# Tuning an antibody Fv against Q10081

The target is the protein with UniProt accession Q10081. Its binding site is a largely helical surface, bordered by loops and strands, that mixes charged and nonpolar side chains.

Target sequence: MSNLEFVYKYFNSLDVKELYDIYLLRTNVFVVEQKCAYPEVDEIDLKCGHLMLRNANGKLVAYARLIPEQQQTVRIGRVVVDPDERKNGYGRKLMLQALETSKQEFSSSKTFVLSSQEYAQPLYRSVGFKKCSDAYLEDGIPHVEMRLEL

Starting Fv: VH: QVQLVQSGAEVKKPGSSVKVSCKASGYTFTDYYMHWVRQAPGQGLEWIGAIDPSDSYTDYNQKFKGRATITADKSTSTAYMELSSLRSEDTAVYYCAREWEDTYEVPFDYWGQGTLVTVSS VL: QIQLTQSPSSLSASVGDRVTITCSASQSISYMYWYQQKPGKAPKAWIYGASSLESGVPSRFSGSGSGTDYTLTISSLQPEDFATYYCQQYSSYPLTFGGGTKVEIK

In silico complex, binder last:
């Protein structure tokens, strides 16, 4: 359905239910499903923006965090879609909104970056990111840096 | 309905090249990666490479880099895989397969019917 | 590159039997995918994301596993389940497949 709602909040503006929903989604996918063995909740969460996509029933179906960095750069991280909501194109919708929200919230931003597992490159390419590194290991898992320049 | 229709079987001599086509219909061709996978007779599946049809960005299995060339024609919604310097061990059924470009999707949700390439002297 | 080892390479079972196929990766992967292939036909997507059934796949099929060890299970084998099943990883290039498990009905 087209009744999707994006909600963007800096950490200190999140309410406890929003924080619960974010960590439930992130831990269920990254820790439980993917078995990524590194700290899922980190101090970056305290200093970044949180972008939520909710469906008409209020369910959190996709999430990303927006991290301002030096040199007019925004890093997009923790990109995740609820396992039961896959095949609906929410990953692409989330990424398009992440770019738009970043431009609004970090108006001097010129460069967008992310660290992608190799399987996720097609998603990020679909919204304009290009690979800009060879593969490297991040906690034992192959990743590539991807970048989009305005 | 999604269909991937491949070109017909080919018989080739060692040292020659083959170019297999895969015509897509029933979806927006440029929204999905196209992959090429082969299966030697009685054997398993081997990935050759992939192309993003929107801008022709490609990734190859290093085993085939230098021999395989994957291309796409947006105007005809057709992907191509060319394999050069053919050897008898290249005898296989060659498949195209579509990948949805969203995270966590089924990587190869639709497959072509396969193209048998026989390499014999 | 990531090697996938399927076991067994073939099996025969009776209608109604529980069948389990395993796929072991040489290193940890994020997701395992499964395909069904019948003789003379292209593979069909069967299970994605380790445990999610593709549309039209009967509920007697299930997938499970994480890290390096994954399984496909058929809870009550039917005659139409005669096929070869392949696992596949998409965590690292080159993409790789298991060697296949041929399931035959006794």
């Amino acid at each position: 359905m087209s009744n999707l709602e994006f909600v963007y909040k800096y950490f200190n503006s999140l309410d406890v239910k929003e924080l619960y929903d974010i960590y439930l989604l992130r831990t269920n996918v990254f820790v439980v499903e993917q078995k990524c063995a590194y700290p899922e909740v980190d101090e970056i969460d305290l200093k970044c923006g949180h972008l939520m996509l909710r469906n008409a029933n209020g369910k959190l179906v996709a999430y990303a965090r927006l991290i301002p960095e030096q040199q007019q750069t925004v890093r997009i991280g923790r990109v995740v879609v609820d396992p039961d909501e896959r095949k609906n194109g929410y990953g692409r919708k989330l990424m398009l909104q992440a770019l738009e929200t970043s431009k609004q919230e970090f108006s001097s931003s010129k460069t967008f970056v992310l660290s992608s597992q190799e399987y996720a490159q097609p998603l990020y390419r679909s919204v304009g990111f290009k690979k800009c590194s060879d593969a490297y290991l991040e906690d034992g898992i192959p990743h590539v840096e991807m970048r989009l320049e305005l | 309905q999604v269909q991937l229709v491949q070109s017909g079987a080919e018989v080739k001599k060692p040292g020659s090249s083959v170019k297999v086509s895969c015509k897509a219909s029933g979806y927006t061709f440029t929204d999905y990666y196209m992959h090429w996978v082969r299966q030697a007779p009685g054997q398993g599946l081997e990935w050759i490479g992939a192309i993003d049809p929107s801008d022709s960005y490609t990734d190859y299995n290093q085993k085939f880099k230098g021999r395989a060339t994957i291309t796409a024609d947006k105007s005809t919604s057709t992907a191509y895989m060319e394999l050069s310097s053919l050897r008898s061990e290249d005898t296989a059924v060659y498949y195209c397969a579509r990948e949805w470009e969203d995270t966590y999707e089924v990587p190869f949700d639709y497959w072509g019917q396969g193209t048998l390439v026989t390499v014999s002297s | 590159q990531i090697q996938l080892t399927q076991s067994p390479s073939s099996l025969s079972a009776s209608v109604g039997d529980r069948v389990t196929i395993t796929c072991s990766a040489s290193q940890s992967i994020s997701y395992m995918y499964w395909y069904q292939q019948k003789p003379g036909k292209a593979p069909k997507a069967w299970i994605y994301g380790a445990s999610s059934l593709e549309s039209g796949v009967p509920s007697r099929f299930s997938g499970s596993g994480s890290g390096t060890d994954y399984t496909l299970t058929i809870s009550s084998l039917q005659p139409e389940d005669f096929a070869t099943y392949y696992c596949q990883q998409y965590s690292s290039y080159p993409l790789t497949f298991g060697g296949g498990t041929k399931v035959e009905i006794k």

All structures and outcomes here are computed, so every effect on binding is a prediction and not a measurement. Numbering is sequential along each chain, with binder residues labelled VH or VL.

At the start, VH Asp52 and Asp55 form salt bridges with target Arg125, and CDR-H3 reaches target Arg86, Lys87 and Tyr119. VL Tyr31 hydrogen-bonds to target Glu33 and Gln34.

## CDR-H3 and its neighbors

Variant 1 combines VH D102E, T103P and E105M. VH Asp102 and Glu105 initially hydrogen-bond to the target backbone at Gly91 and Lys87, respectively, while VH Thr103 grazes target Arg86, Tyr119 and Leu123. Computed binding holds level, and the start remains the parent sequence, the best design so far. The proline rests against target Tyr119 and Leu123, but both hydrogen bonds disappear, so gains and losses may cancel.

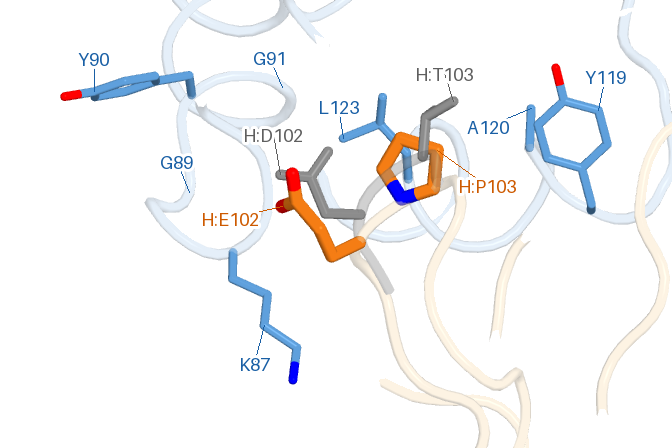
VH D102E and T103P near target Gly91, Tyr119 and Leu123, with old side chains gray, new ones orange and target residues blue. Here and below, any dashes link polar atoms that lie close in one sampled model; some don't hold up in repeat predictions, and the text doesn't count them.

Variant 2 pairs VH A50E with E105M. The alanine has no steady contact, and the glutamate lies against target Arg86 and Lys87. Computed binding goes up, making this the parent sequence. VH Met105 makes no lasting contact, and VH Glu50 just reaches target Arg125. Salt bridges rearrange: VH Asp52 moves from target Arg125 to Lys130, while VH Glu99 and Glu101 pair with target Arg125 and Arg92. This better matching of charges may explain the gain, though neither mutation is tested alone.

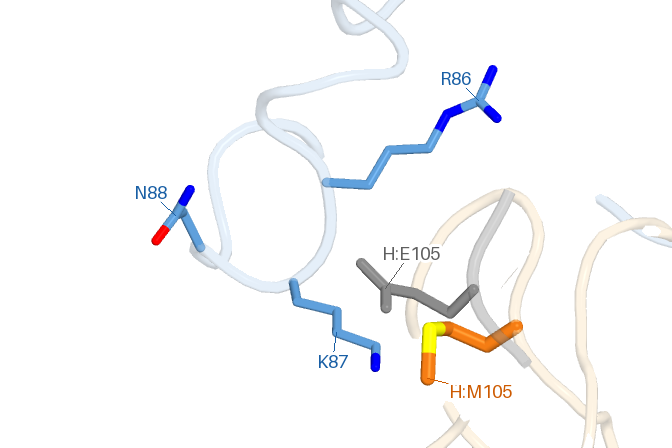
VH E105M beside target Arg86, Lys87 and Asn88.

Variant 3 carries VH E50A, removing the light contact with target Arg125, and VL G49D, at a glycine with no steady partner. It is less likely to bind, by the model, and is dropped. The aspartate forms a salt bridge with target Arg86 but sits near the like charge of target Glu33. The Fv shifts and loses the bridges gained in variant 2. Either repulsion or the missing VH Glu50 could be responsible.

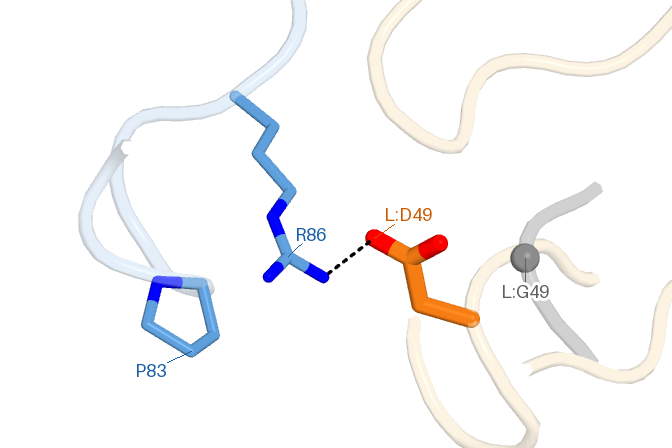
VL G49D near target Pro83 and Arg86.

Variant 4 joins VH E50A to D102E, at residues that skim target Arg125 and Lys87, respectively. Computed binding goes down sharply, and the parent sequence stays. The Fv cannot be placed reliably, so contacts offer no explanation. Both variants that remove VH Glu50 fare worse, which suggests that it matters.

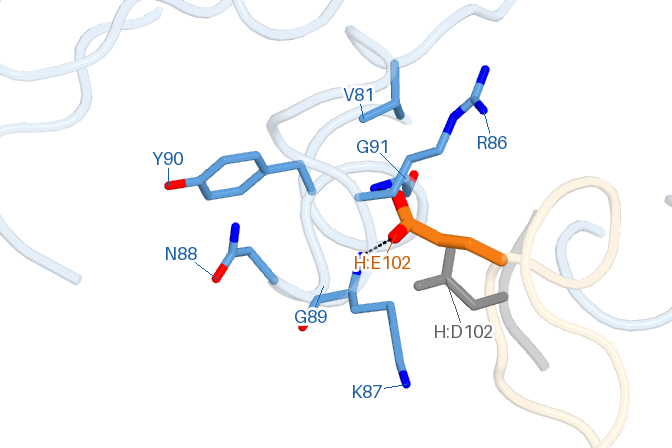
VH D102E with target Val81 and the stretch from Arg86 to Gly91.

Variant 5 makes VH Y104Q, replacing a ring that leans on target Arg86. Computed binding goes down, so the tyrosine is kept. Glutamine settles against target Tyr119, Ala120 and Leu123, the Fv moves, and the bridges from variant 2 are again lost. The broad aromatic ring probably helps hold the loop in position.

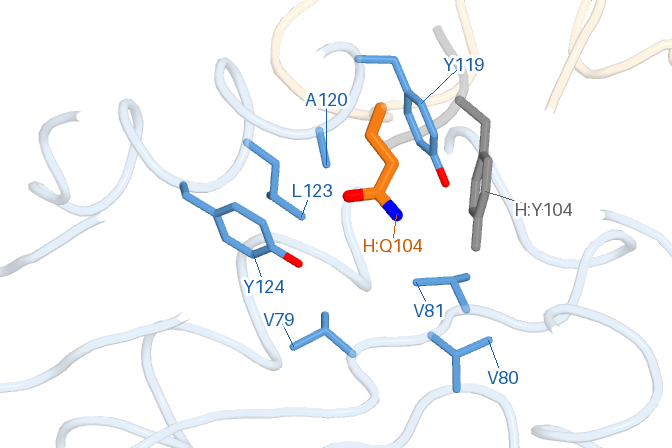
VH Y104Q among target Val81, Tyr119, Ala120 and Leu123.

## The CDR-H2 edge

Variant 6 introduces VH S54Y where serine brushes target Lys130. Computed binding is essentially unchanged, and the mutation is left behind. Although polar contacts appear elsewhere, tyrosine meets the lysine no more closely than serine does, so its bulk seems to go unused.

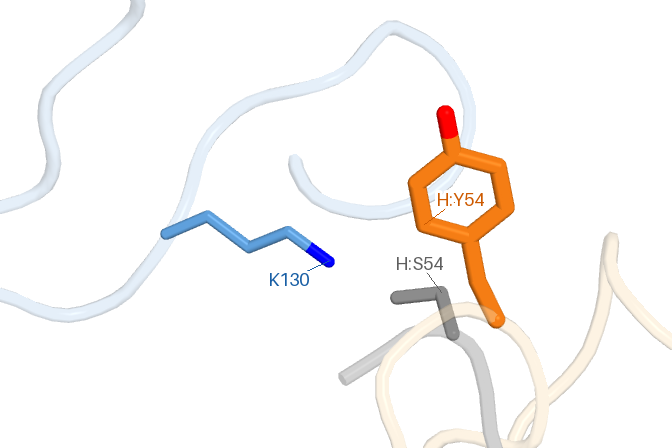
VH S54Y next to target Lys130.

## The CDR-H3 tip and the VL loops

Variant 7 makes VH T103E, at a threonine lying against target Tyr119 and Leu123. This design is far more likely to bind, by the model, and becomes the parent sequence. Glutamate keeps both contacts and adds target Ala120, while VH Tyr104 gains a hydrogen bond to the backbone of target Val81. The longer side chain may seat the loop better. It forms no salt bridge, and these modest changes do not fully explain so large a gain.

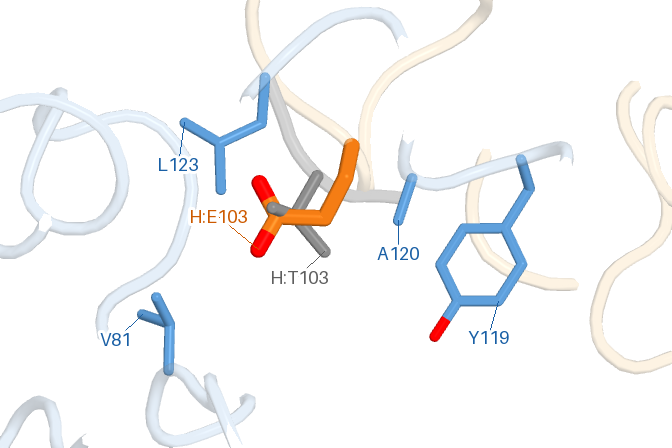
VH T103E with target Val81, Tyr119, Ala120 and Leu123.

Variant 8 combines VH D102E, E103L and Y104W. Beforehand, VH Asp102 has no steady contact, VH Glu103 meets target Tyr119, Ala120 and Leu123, and VH Tyr104 engages target Val81 and Arg86. Computed binding goes down, and the variant is discarded. Leucine preserves the packing, and VH Glu102 hydrogen-bonds to the backbone of target Gly89. Tryptophan contacts target Val80, Val81 and Arg86 but loses the tyrosine's backbone hydrogen bond, a plausible cause of the decline.

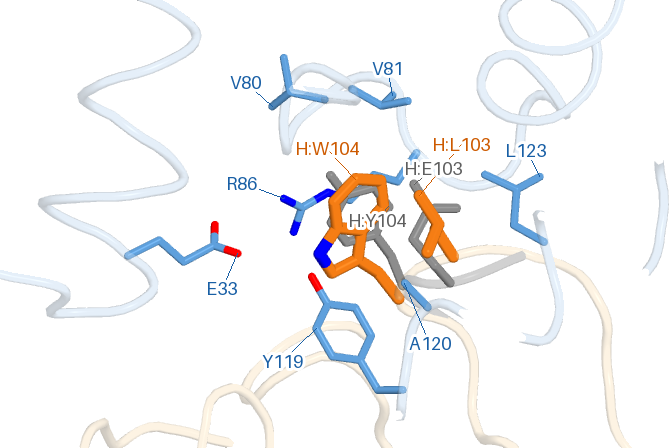
VH Y104W and E103L near target Val81, Arg86, Tyr119 and Leu123.

Variant 9 takes the same VH D102E and E103L with VL S91T, at a serine that grazes target Glu118 and Pro142. Computed binding goes up slightly, and all three enter the parent sequence. VH Glu102 again bonds to target Gly89, VH Leu103 nestles against target Ala120 and Leu123, and the threonine fits against target Pro142. The contrast with variant 8 suggests that keeping VH Tyr104, adding the threonine's methyl group, or both make the difference. It also implies that VH position 103 need not be charged.

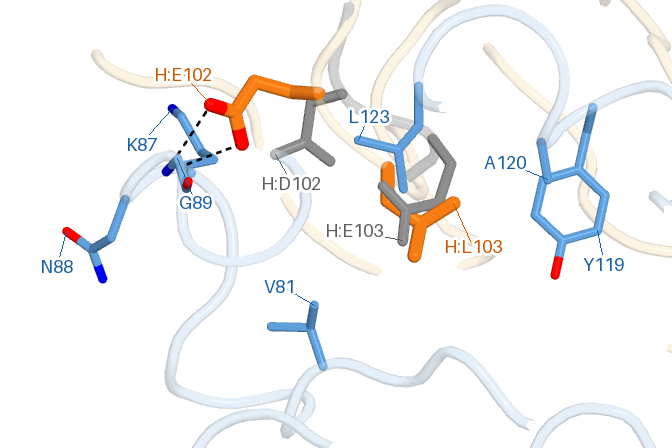
VH E103L and D102E near target Lys87, Gly89, Ala120 and Leu123.

Variant 10 pairs VH M105D with VL S30T. The methionine lies along target Arg86 and Lys87, and the serine hydrogen-bonds to target Gln117 and touches target Tyr119. By the model, the result is more likely to bind, and both mutations are carried forward. Aspartate forms a salt bridge with target Lys87, while threonine keeps the serine's contacts and adds target Gln34. Charge pairing and extra packing may each contribute.

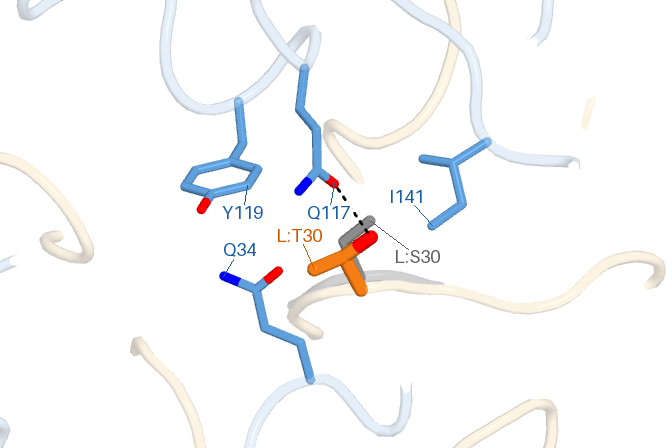
VL S30T among target Gln34, Gln117, Tyr119 and Ile141.

## Along the target helix from Ala120 to Ser126

Variant 11 makes VH Y33W, W100G and V106T. The tyrosine rests on target Arg125, the tryptophan skims target Pro122, and the valine has no steady partner. Computed binding hardly moves, leaving the parent sequence in place. Each replacement has the same contacts as its predecessor, which may explain the tolerance.

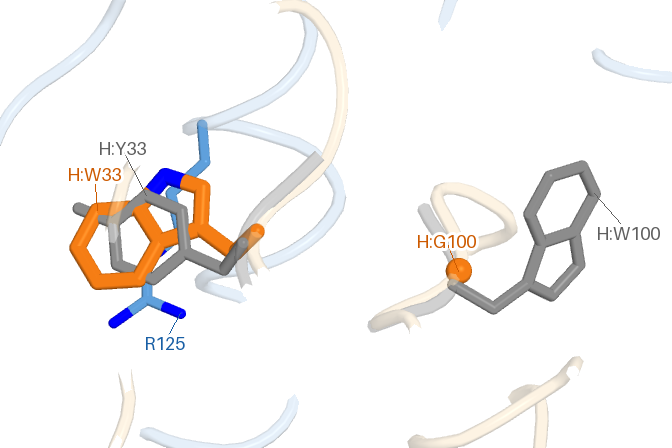
VH Y33W and W100G with target Arg125.

Variant 12 isolates VH W100G, at the fringe of target Pro122. The model finds it about as likely to bind, and it is not adopted. Contact remains marginal, with a salt bridge to target Arg92 gained elsewhere and one to target Lys131 lost. The large ring apparently contributes little.

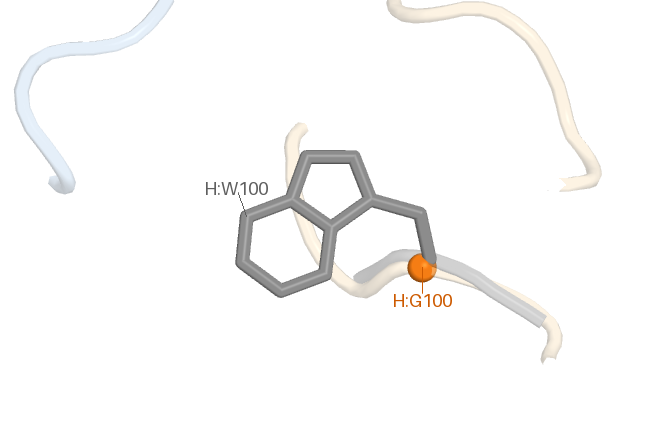
VH W100G, with no target residue close enough to draw.

Variant 13 combines VH Y33W, beside target Arg125, with VH L103F, beside target Ala120 and Leu123. Computed binding stays about the same, as does the parent sequence. Tryptophan now also reaches target Lys130, and phenylalanine adds target Val79, Val81 and Gly91. There seems to be room for larger rings, but the extra contacts bring no clear benefit.

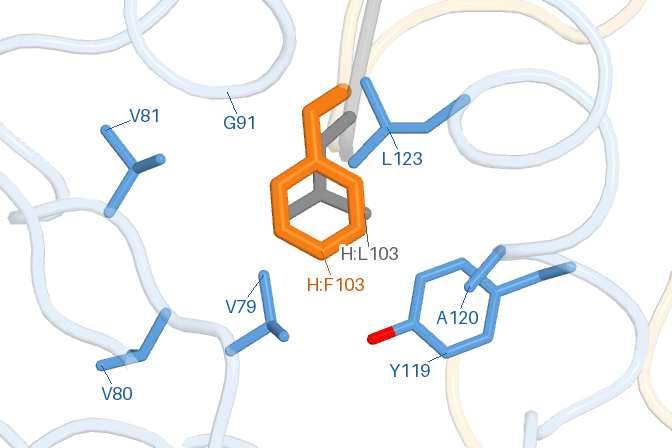
VH L103F among target Val79, Val81, Gly91, Ala120 and Leu123.

Variant 14 introduces VH E101Y, at a glutamate touching target Ser126, and VL S52E, at a serine without steady contact. Computed binding goes down, and neither is kept. Tyrosine spreads across target Arg92, Pro122, Leu123 and Ser126, while VL Glu52 finds no partner. Salt bridges from VH Glu50, Asp52 and Asp59 to target Arg125, Lys130 and Lys131 disappear, probably outweighing the added packing.

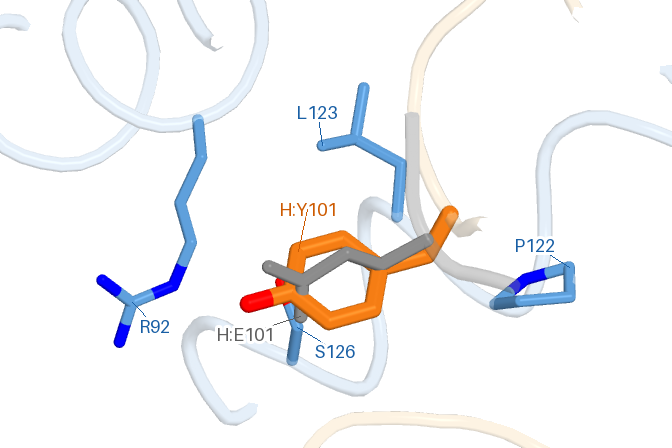
VH E101Y near target Arg92, Pro122, Leu123 and Ser126.

## The whole interface

The best design is variant 10, which carries VH A50E, D102E, T103L and E105D and VL S30T and S91T relative to the start. Its computed binding is far higher, and its interface is predicted with confidence.

Final Fv: VH: QVQLVQSGAEVKKPGSSVKVSCKASGYTFTDYYMHWVRQAPGQGLEWIGEIDPSDSYTDYNQKFKGRATITADKSTSTAYMELSSLRSEDTAVYYCAREWEELYDVPFDYWGQGTLVTVSS VL: QIQLTQSPSSLSASVGDRVTITCSASQSITYMYWYQQKPGKAPKAWIYGASSLESGVPSRFSGSGSGTDYTLTISSLQPEDFATYYCQQYTSYPLTFGGGTKVEIK

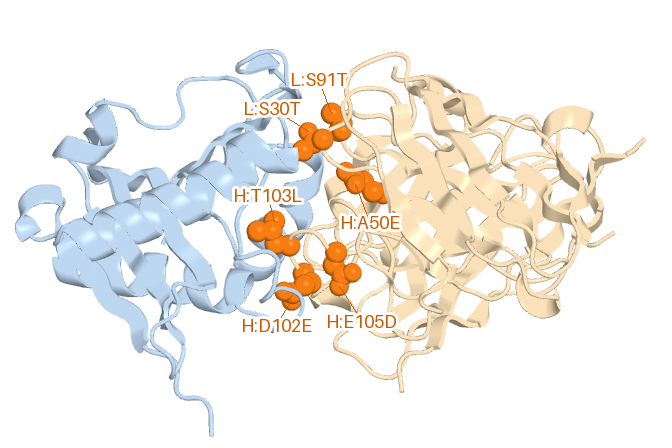
The final complex, with the target pale blue, the binder pale orange and side chains that differ from the start as orange spheres.

The predictions favor acidic side chains facing the target's basic residues. VH Glu50 and Glu99 pair with target Arg125, VH Asp52 and Asp55 with target Lys130, VH Asp59 with target Lys131, and VH Asp105 and VL Glu54 with target Lys87.

At the CDR-H3 tip, they favor tyrosine at VH 104, which combines ring packing with a hydrogen bond to target Val81. VH 103 does best with a side chain long enough to reach target Ala120 and Leu123, and glutamate, leucine and phenylalanine all serve. VL Tyr31 and Tyr90 cover target Tyr119, with threonines fitting at VL 30 and 91, although neither threonine is tested alone.

The predictions argue against replacing VH Tyr104 and, less certainly because the mutations come in pairs, against removing VH Glu50 or Glu101 or placing an acid near target Glu33. Extra bulk at VH 33 or 54 brings no computed gain, and new contacts appear to be a poor trade when they disturb the salt bridges around target Arg125 and Lys130.